A tryptophan on one of the target's helices is the landmark of this binding site, with a phenylalanine and a tyrosine nearby and an aspartate on another loop. The target is a GNAT-family N-acetylglutamate synthase from Bacillales, and the binder is a helical minibinder of 76 residues. Every structure and change in binding described here is computed, and none is measured.

Target sequence: MLHIVKAKLDDLQWINSQYEKADFVPSHLDNEEIGIAYFNGQKAGLGRLVKVDENTFEMGGIYTLEDYRGKKIADSIVAFLIKEARKLQIQNVYCIPFEHLKPFYSKHGFQEVVDLAAVPKLVIDKYNWCLEQYDIKTLLMKL

Starting binder: MSRLEEKVLTGEFGSDFDILQTFFLKRQIRILLREKGMTEQEAFDYLVRDLRSAGLPVDIHTREYIMYLIRKIAKE

In silico complex, binder last:
């Protein structure tokens, strides 16, 4: 049985133990909405919406624990975070995925951004920085 | 295949910025401490300045993370 719950402060130590293993920046839960997946009563994955500004969040930190891969847990986490964004009336949700993840995010309604001039400065600066650091291509996608 | 490329291909659905930032910081910290002989505070100040010059936000949480990585790598 798979279900996703909204993280509470008591979850933070576990969250950051997983994010450290996955090389994600730690959370402090301030300005973030985090979903935690439980599979058969066990914590199996997590993901987050990170506030960029009053109208804009970035989706990221999607991680499935190694023993729980291949069960579409990441899909359930993304669906939960989209639902949370709608509840919070968040107007803009971006992600900056590696190129090979385009099909995964596309099936959840993200589309590659066409008009870069409309993107908030902080989001565009992060996207450009990613492109400059390594040969691995990242995309800018919007829900 | 580099260690970063392997992580990217085997990791599940992570934020690309976080992974790239962490690998960048870890690589630069090793250079600054071991090859250039900087103190921990010098390496911290350098990295904060470098990220800000690239237009990235370097808020209190990012600064804490940079110092955490510096201290962790200094113990290797």
């Amino acid at each position: 049985m798979l279900h996703i719950v909204k993280a509470k402060l008591d979850d933070l130590q576990w969250i950051n133990s997983q994010y450290e293993k996955a090389d994600f920046v730690p959370s402090h839960l301030d300005n973030e909405e985090i979903g935690i997946a439980y599979f058969n009563g066990q914590k199996a994955g997590l993901g987050r919406l990170v506030k960029v500004d009053e109208n804009t969040f970035e989706m990221g930190g999607i991680y499935t624990l190694e023993d729980y891969r291949g069960k579409k847990i990441a899909d359930s986490i993304v669906a939960f975070l989209i639902k949370e964004a709608r509840k919070l009336q968040i107007q803009n949700v971006y992600c900056i995925p590696f190129e090979h993840l385009k099909p995964f995010y596309s099936k959840h309604g993200f589309q590659e951004v066409v008009d870069l001039a409309a993107v908030p400065k902080l989001v565009i600066d992060k996207y450009n920085w990613c492109l400059e650091q390594y040969d691995i291509k990242t995309l800018l996608m919007k829900l | 295949m580099s260690r970063l490329e392997e992580k990217v291909l085997t990791g599940e659905f992570g934020s690309d910025f976080d992974i790239l930032q962490t690998f960048f910081l870890k690589r630069q910290i090793r250079i600054l401490l071991r090859e250039k002989g900087m103190t921990e505070q010098e390496a911290f100040d350098y990295l904060v300045r470098d990220l800000r010059s690239a237009g990235l936000p370097v808020d209190i949480h990012t600064r804490e993370y940079i110092m955490y990585l510096i201290r962790k790598i200094a113990k290797e």

The binder's second helix supplies much of the interface, touching the landmark Trp129 along with target Phe98, Tyr134 and Asp23. Each mutant is built on the incumbent, the best design so far, and judged against it.

For the Lys7Phe/Ile19Val mutant, predicted affinity declines sharply. In the starting design, binder Lys7 forms a salt bridge with target Asp23 and hydrogen bonds to the neighbouring backbone, while binder Ile19 rests against target Phe24 and Phe98. The mutant cannot be placed reliably. Phenylalanine could not make lysine's polar contacts, which may explain the loss.

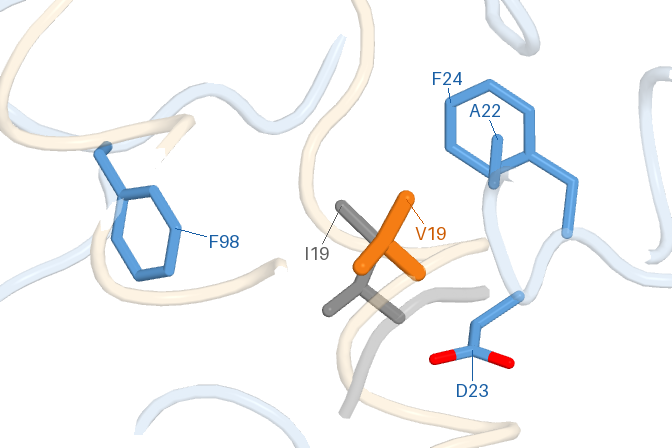
Ile19Val is shown with the old side chain in gray, the new one in orange, and target Ala22, Asp23, Phe24 and Phe98 in blue. Each close-up shows one of several predicted models, with close polar atoms joined by dashes; the description keeps to bonds found in a majority of the models.

With Val8Ala/Phe13Pro/Phe23Leu, computed binding comes out about equal to the incumbent's. Binder Phe13 touches target Ile62, Ala74, Leu101 and Phe104, whereas proline keeps only Phe104. The other swaps preserve their contacts, and the backbone of binder Ala8 gains a hydrogen bond to target His100. Gains may offset losses, and the starting design stays.

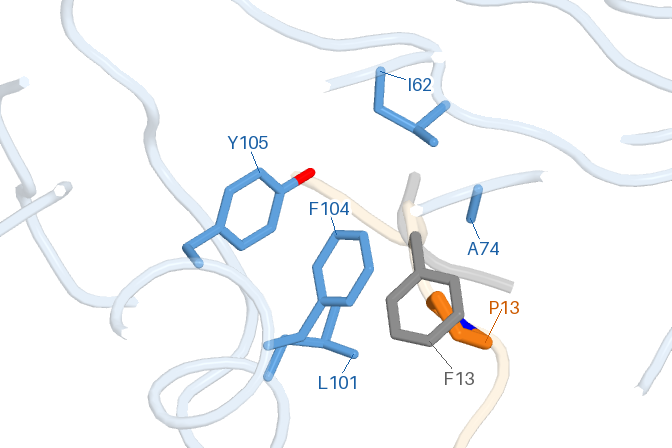
Phe13Pro is shown beside target Ile62, Ala74, Leu101 and Phe104.

If the binder takes on Leu20Ile/Gln21Met, its engagement with the target is predicted to be enhanced. Binder Ile20 keeps leucine's contacts with target Phe98, Cys130 and Tyr134 and adds Trp129 and Gln133. Binder Met21 still meets target Trp129 and also reaches Val25. The pair seems to cover this largely nonpolar surface more fully, and both swaps are carried forward.

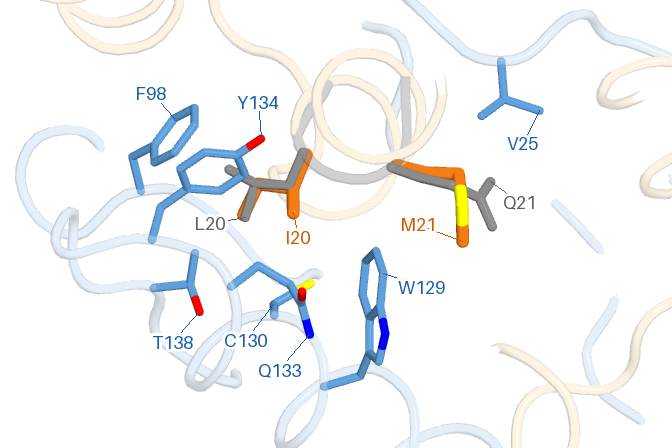
Leu20Ile/Gln21Met appears among target Val25, Phe98, Trp129, Gln133 and Tyr134.

If Asp16Trp/Pro57Tyr is applied, binding is expected to go down. Binder Asp16 hydrogen-bonds to the backbone of target Ile96 and Phe98. Tryptophan lies against target Pro97, Phe98 and Leu101 but loses those bonds, perhaps because its bulk prevents a close approach. Binder Tyr57 only grazes target Leu122, where proline sat snugly, so either swap could contribute. Neither is kept.

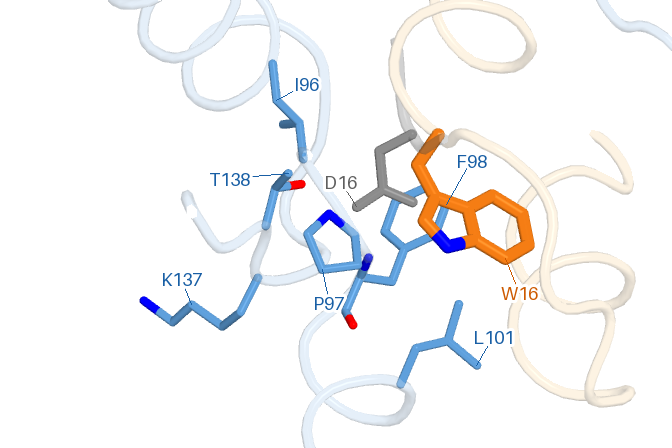
Asp16Trp is drawn with target Ile96, Pro97, Phe98 and Leu101.

Versus the incumbent, Ile19Phe/Met21Lys/His61Leu is predicted to be a far weaker binder. No trustworthy complex emerges, so only the old contacts offer clues. The swaps enlarge a side chain already touching target Phe24, put a charge beside target Val25 and Trp129, and remove the group that hydrogen-bonds to target His28 and Asp30. Any of these could be costly.

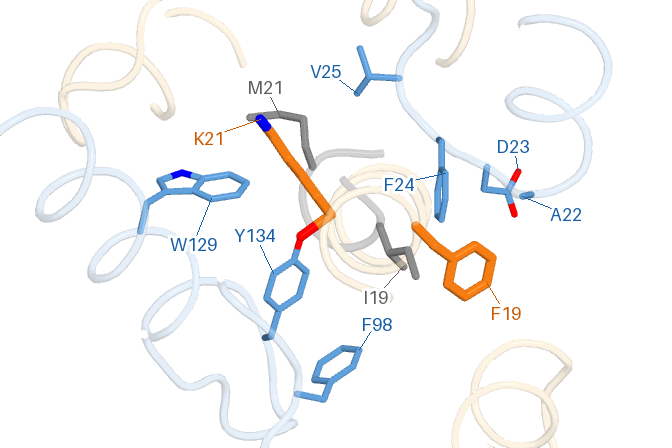
Ile19Phe/Met21Lys is shown near target Phe24, Val25, Phe98 and Trp129.

With Lys7Leu/Arg27Ala/Tyr65Phe applied, modelled binding is reduced. Binder Leu7 merely brushes target Asp23, giving up lysine's salt bridge and its hydrogen bond to target Ala22. Binder Phe65 keeps tyrosine's contacts with target Val25 and Pro26, and position 27 has no lasting target contact either way. The lost lysine is the likeliest cause, and the incumbent stands.

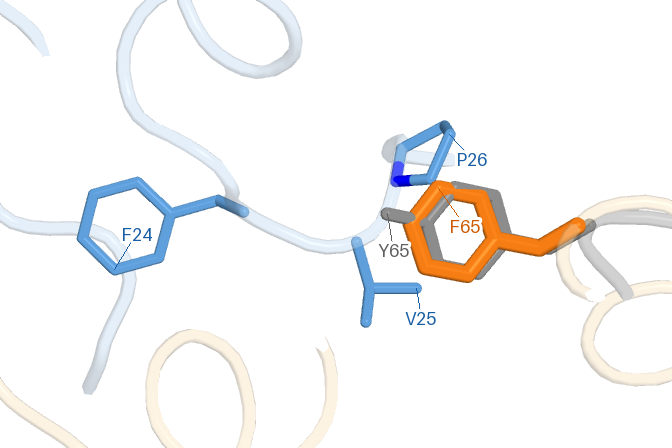
Tyr65Phe appears beside target Phe24, Val25 and Pro26.

For Ser15Phe/Leu56Phe, computed affinity falls steeply. Binder Ser15 lightly touches target Glu58, Gly60, Gly61 and Ile96, while binder Leu56 leans on target Lys126 and Trp129. The mutant's placement is uncertain. A ring at position 15 may not fit so near the target's backbone, since light contact need not mean spare room.

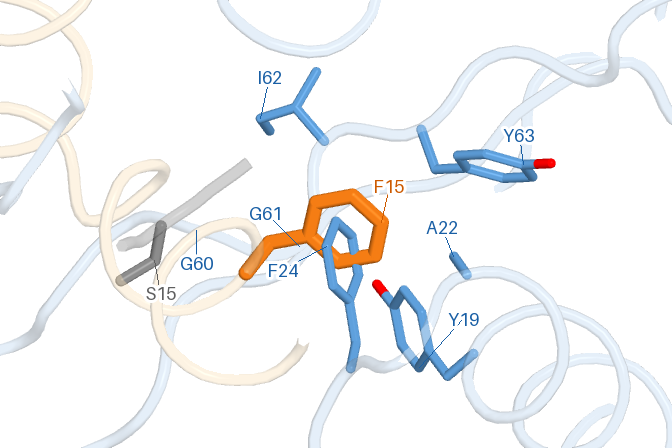
Ser15Phe, laid onto the earlier design's pose, is shown with target Phe24, Gly60, Gly61 and Ile62.

With Phe13Leu/Phe17Val, predicted binding comes out much weaker than the incumbent's, and no dependable arrangement is found. In the incumbent, binder Phe13 meets target Ile62, Leu101 and Phe104, and binder Phe17 meets target Lys126, Trp129 and Cys130. Because an earlier mutant tolerates proline at 13, suspicion falls on position 17, where valine offers the tryptophan much less surface than a ring.

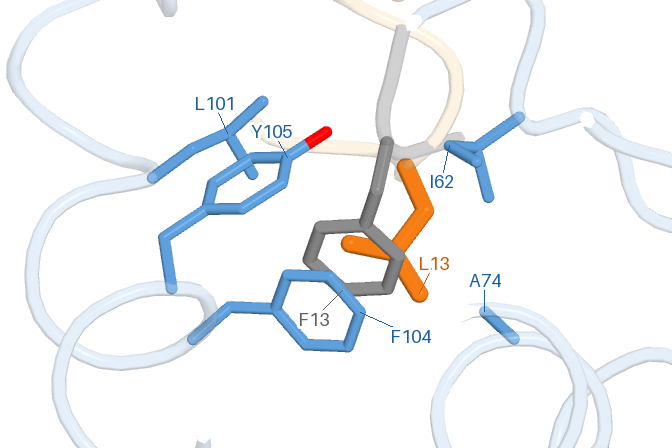
Phe13Leu is drawn among target Ile62, Ala74, Leu101 and Phe104.

If the binder takes on Ile19Val/His61Tyr, its engagement is expected to be preserved. Binder Val19 still touches target Phe24, and binder Tyr61 sits against target His28 and Asp30, keeping a hydrogen bond to the latter. The incumbent stays, but the tie is useful: it suggests that the trouble with Lys7Phe/Ile19Val comes mainly from position 7.

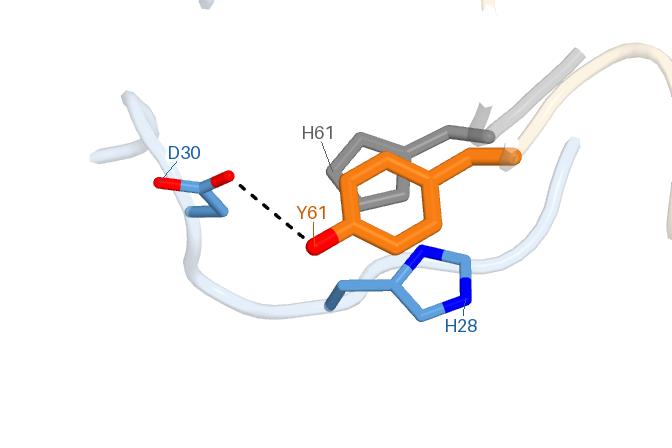
His61Tyr is shown with target His28 and Asp30.

If Glu5Asp/Phe24Leu is applied, computed binding goes down a long way. Binder Glu5 lies along target Ile136, while the binder's Phe24 presses on target Trp129 and Gln133 and hydrogen-bonds through its backbone to Tyr134. Both replacements are smaller and might fall short of these partners, but without a credible model of the complex that remains a guess.

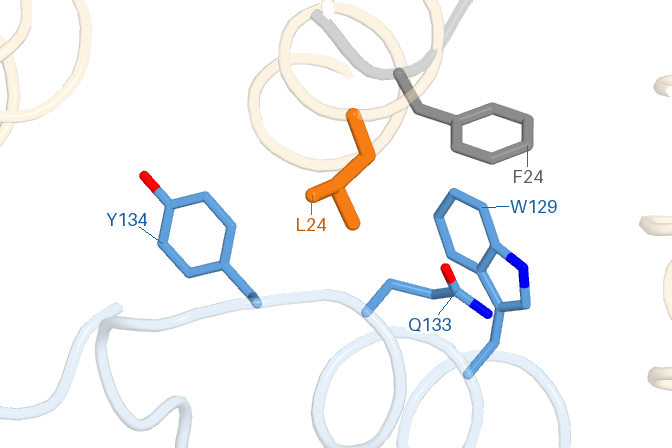
The binder's Phe24Leu swap appears beside target Trp129, Gln133 and Tyr134.

Versus the incumbent, Ser15His/Asp18Gly/Gly55Pro is predicted to bind far more weakly, and its position on the target is unresolved. Glycine removes the carboxylate with which binder Asp18 pairs with target Arg48. Histidine again adds bulk near target Gly60, and proline restricts a binder loop that skims target Leu122 and Asp125. Their effects cannot be separated.

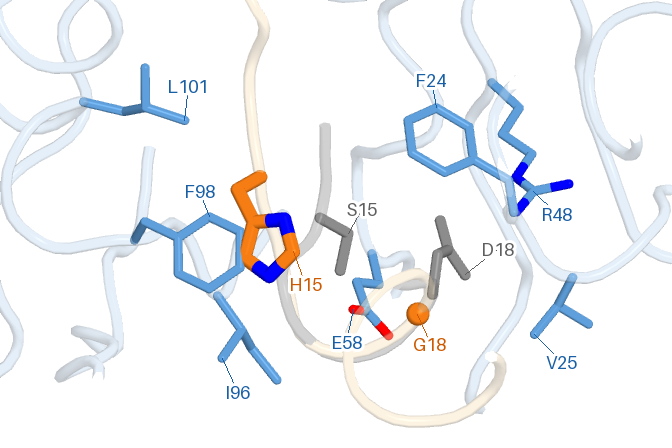
Ser15His/Asp18Gly, laid onto the earlier design's pose, is drawn with target Phe24, Arg48, Glu58 and Ile96.

With Phe13Trp/Leu51Met applied, binding is expected to be reduced. Binder Trp13 leaves phenylalanine's partners, target Ile62, Leu101 and Phe104, for Ala22 and Tyr63, which suggests that the larger ring does not fit the original niche. Binder Met51 also loses leucine's contact with target Trp129. Both swaps are dropped.

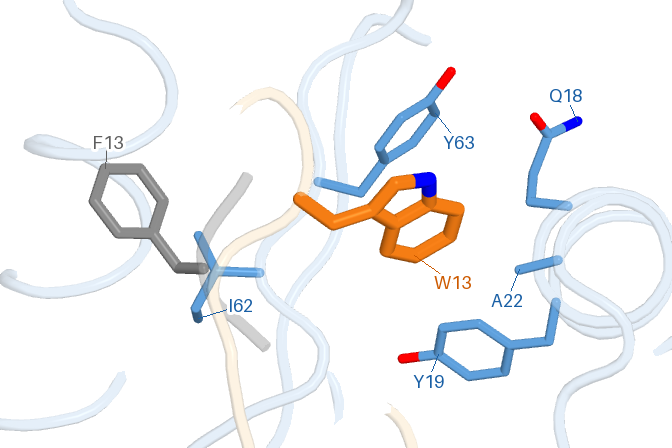
Phe13Trp, with the old binder laid onto the new pose, is shown near target Ala22, Ile62 and Tyr63.

For Lys7His/Phe17Ile/Gly55Lys, modelled affinity declines greatly, with no convincing bound structure. The swaps replace the lysine paired with target Asp23, the ring against target Trp129, and a loop glycine near target Leu122 and Asp125. The result echoes earlier losses involving binder positions 7, 17 and 55 without singling one out.

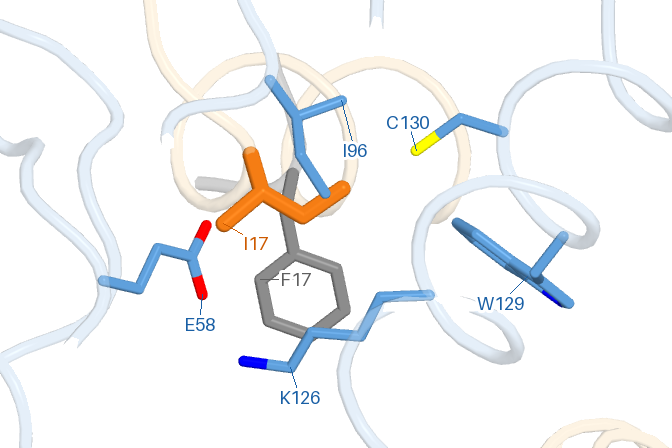
Phe17Ile appears with target Lys126, Trp129 and Cys130.

With Phe13His/Phe17Tyr, predicted binding comes out stronger than the incumbent's. Binder Tyr17 keeps a ring against target Lys126, Trp129 and Cys130. Binder His13 trades phenylalanine's packing for glancing contacts with target Phe24, Ile62, Tyr63 and Leu101, and the backbone of binder Val8 gains a hydrogen bond to target His100. These contacts do not clearly explain the gain. This mutant becomes the incumbent.

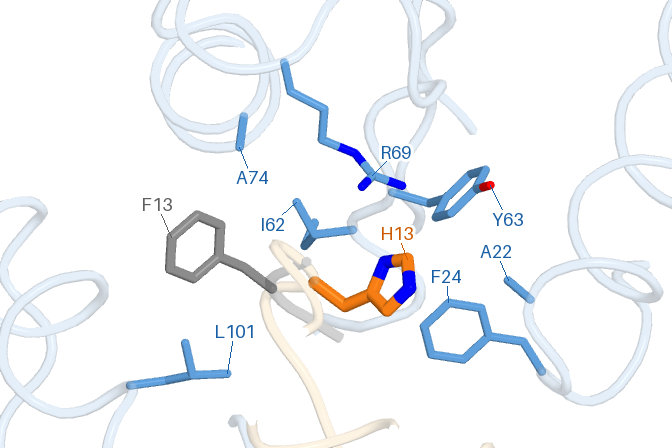
Phe13His is drawn among target Phe24, Ile62, Tyr63 and Leu101.

If the binder takes on Leu4Phe/Asp16Gly/Ala54Lys, its computed engagement is enhanced. Binder Phe4 adds target Phe98 to leucine's partners, Tyr134 and Ile136. Binder Asp16 makes only faint contacts in this incumbent, whereas Gly16 forms a backbone-to-backbone hydrogen bond with target Ile96, plausibly because shedding the side chain lets the chains meet. Binder Lys54 rests on target Trp129, which alanine hardly reaches. All three swaps are carried forward, and none can claim the gain alone.

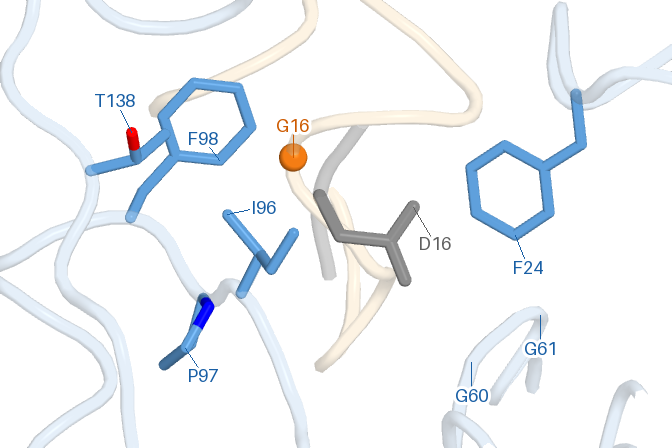
Asp16Gly is shown beside target Ile96, Pro97, Phe98 and Thr138.

If Gly11Leu/Tyr65Arg is applied, binding is predicted to go down. Binder Leu11 gains contact with target Phe24, and binder Arg65 hydrogen-bonds to that residue's backbone but gives up tyrosine's packing against target Val25. Elsewhere, binder Asp18 exchanges its hydrogen bond to target Gly61 for one to Val25, and binder Leu51 leaves target Trp129. The new contacts apparently do not repay the lost ones, and the incumbent stays.

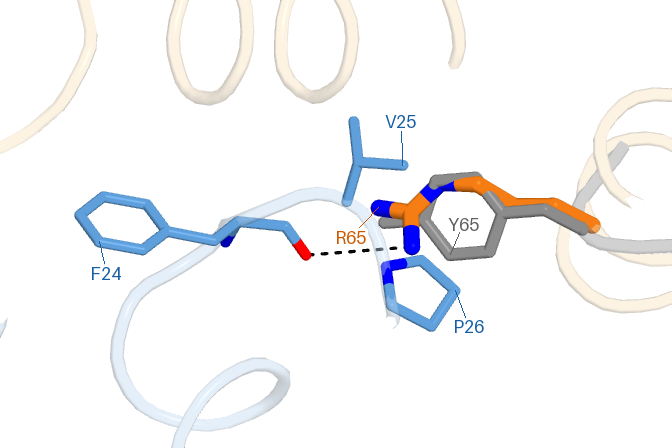
Tyr65Arg appears with target Phe24, Val25 and Pro26.

Versus the incumbent, Asp18Glu/Phe24Met is expected to be much the weaker binder. Binder Glu18 keeps aspartate's salt bridge to target Arg48 and its hydrogen bond to Gly61. Binder Met24 still touches target Trp129 but loses Gln133 and the hydrogen bond to Tyr134, and binder Ile20 also parts from that tyrosine. The missing ring seems the likelier cause, although the longer acid could shift the helix.

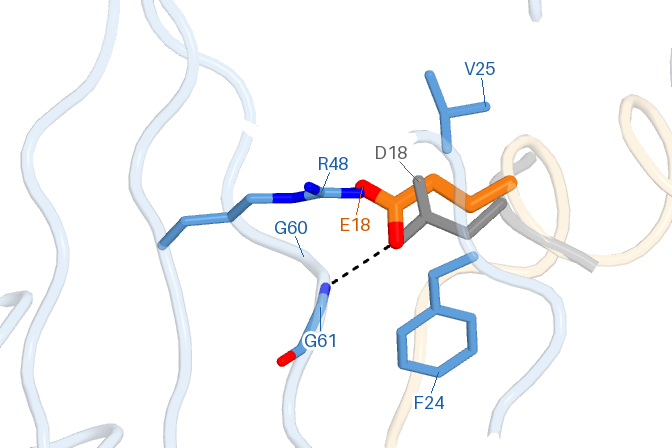
Asp18Glu is drawn with target Phe24, Arg48 and Gly61.

With Ile20Arg/Lys54Arg applied, modelled binding is greatly reduced. Binder Arg20 keeps isoleucine's partners and even adds hydrogen bonds to target Cys130, Ile136 and Thr138. However, burying a charge without an acidic partner probably costs more than those bonds return. Binder Arg54 also touches target Trp129 less than lysine does, and the binder's Phe24 loses its hydrogen bond to target Tyr134.

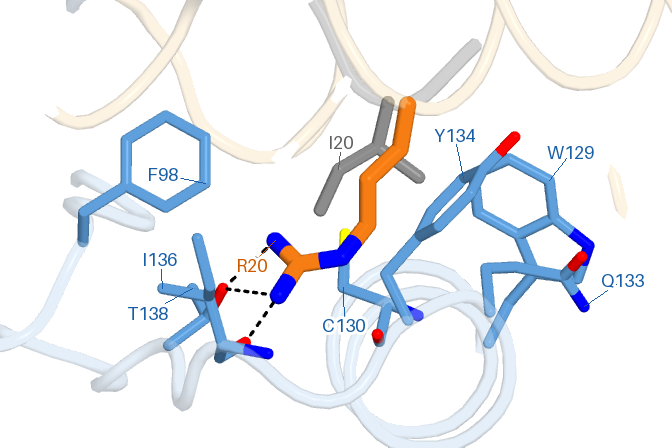
Ile20Arg is shown among target Phe98, Trp129, Cys130, Tyr134 and Thr138.

For Thr10Ser/Phe24Trp/Lys75Ala, predicted affinity holds steady. Binder Trp24 retains phenylalanine's contacts with target Trp129, Gln133 and Tyr134 and adds a hydrogen bond to Gln133, while binder positions 10 and 75 have no persistent target contact. Set beside the leucine and methionine mutants, this suggests that position 24 prefers an aromatic ring. The incumbent is retained.

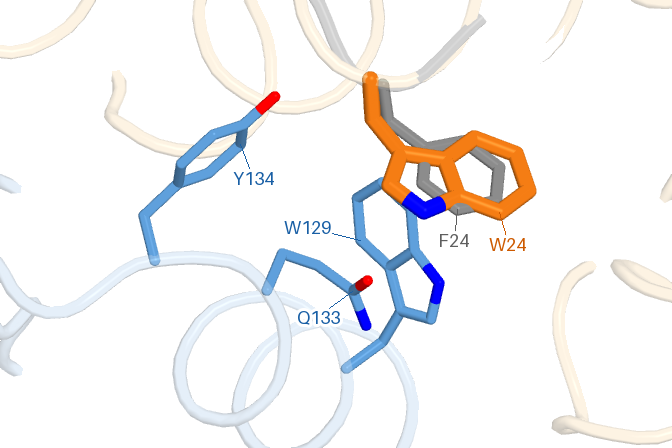
The binder's Phe24Trp swap appears with target Trp129, Gln133 and Tyr134.

The best design overall carries Leu4Phe/Phe13His/Asp16Gly/Phe17Tyr/Leu20Ile/Gln21Met/Ala54Lys. It is predicted to bind far better than the starting design, and its interface is modelled with confidence.

Final binder: MSRFEEKVLTGEHGSGYDIIMTFFLKRQIRILLREKGMTEQEAFDYLVRDLRSKGLPVDIHTREYIMYLIRKIAKE

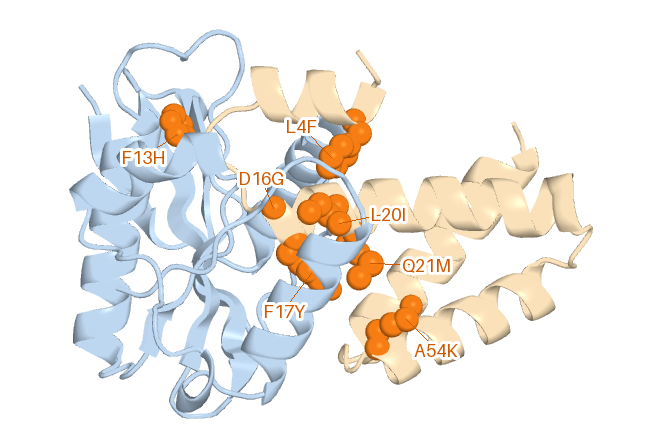
The whole final complex shows the target in pale blue and the binder in pale orange, with side chains that differ from the start as orange spheres.

Because every mutant combines swaps, the preferences of single positions are inferences. The predictions favor broad, uncharged coverage of target Trp129, Phe98 and Tyr134 by the binder's second helix, with aromatic rings at 17 and 24, isoleucine at 20 and methionine at 21, supported by binder Phe4, Leu51 and Lys54. They favor small residues where the binder approaches the target's backbone, with serine at 15 and glycine at 16. They also favor keeping charges that have partners: binder Lys7 with target Asp23, and binder Asp18 with target Arg48.

There is some latitude at binder positions 13, 19 and 61, which accommodate histidine or proline, valine, and tyrosine respectively. The predictions disfavor tryptophan at 13, bulk at 15 or 16, nonaromatic replacements at 17 or 24, positive charge at 20 or 21, and loss of the lysine at 7.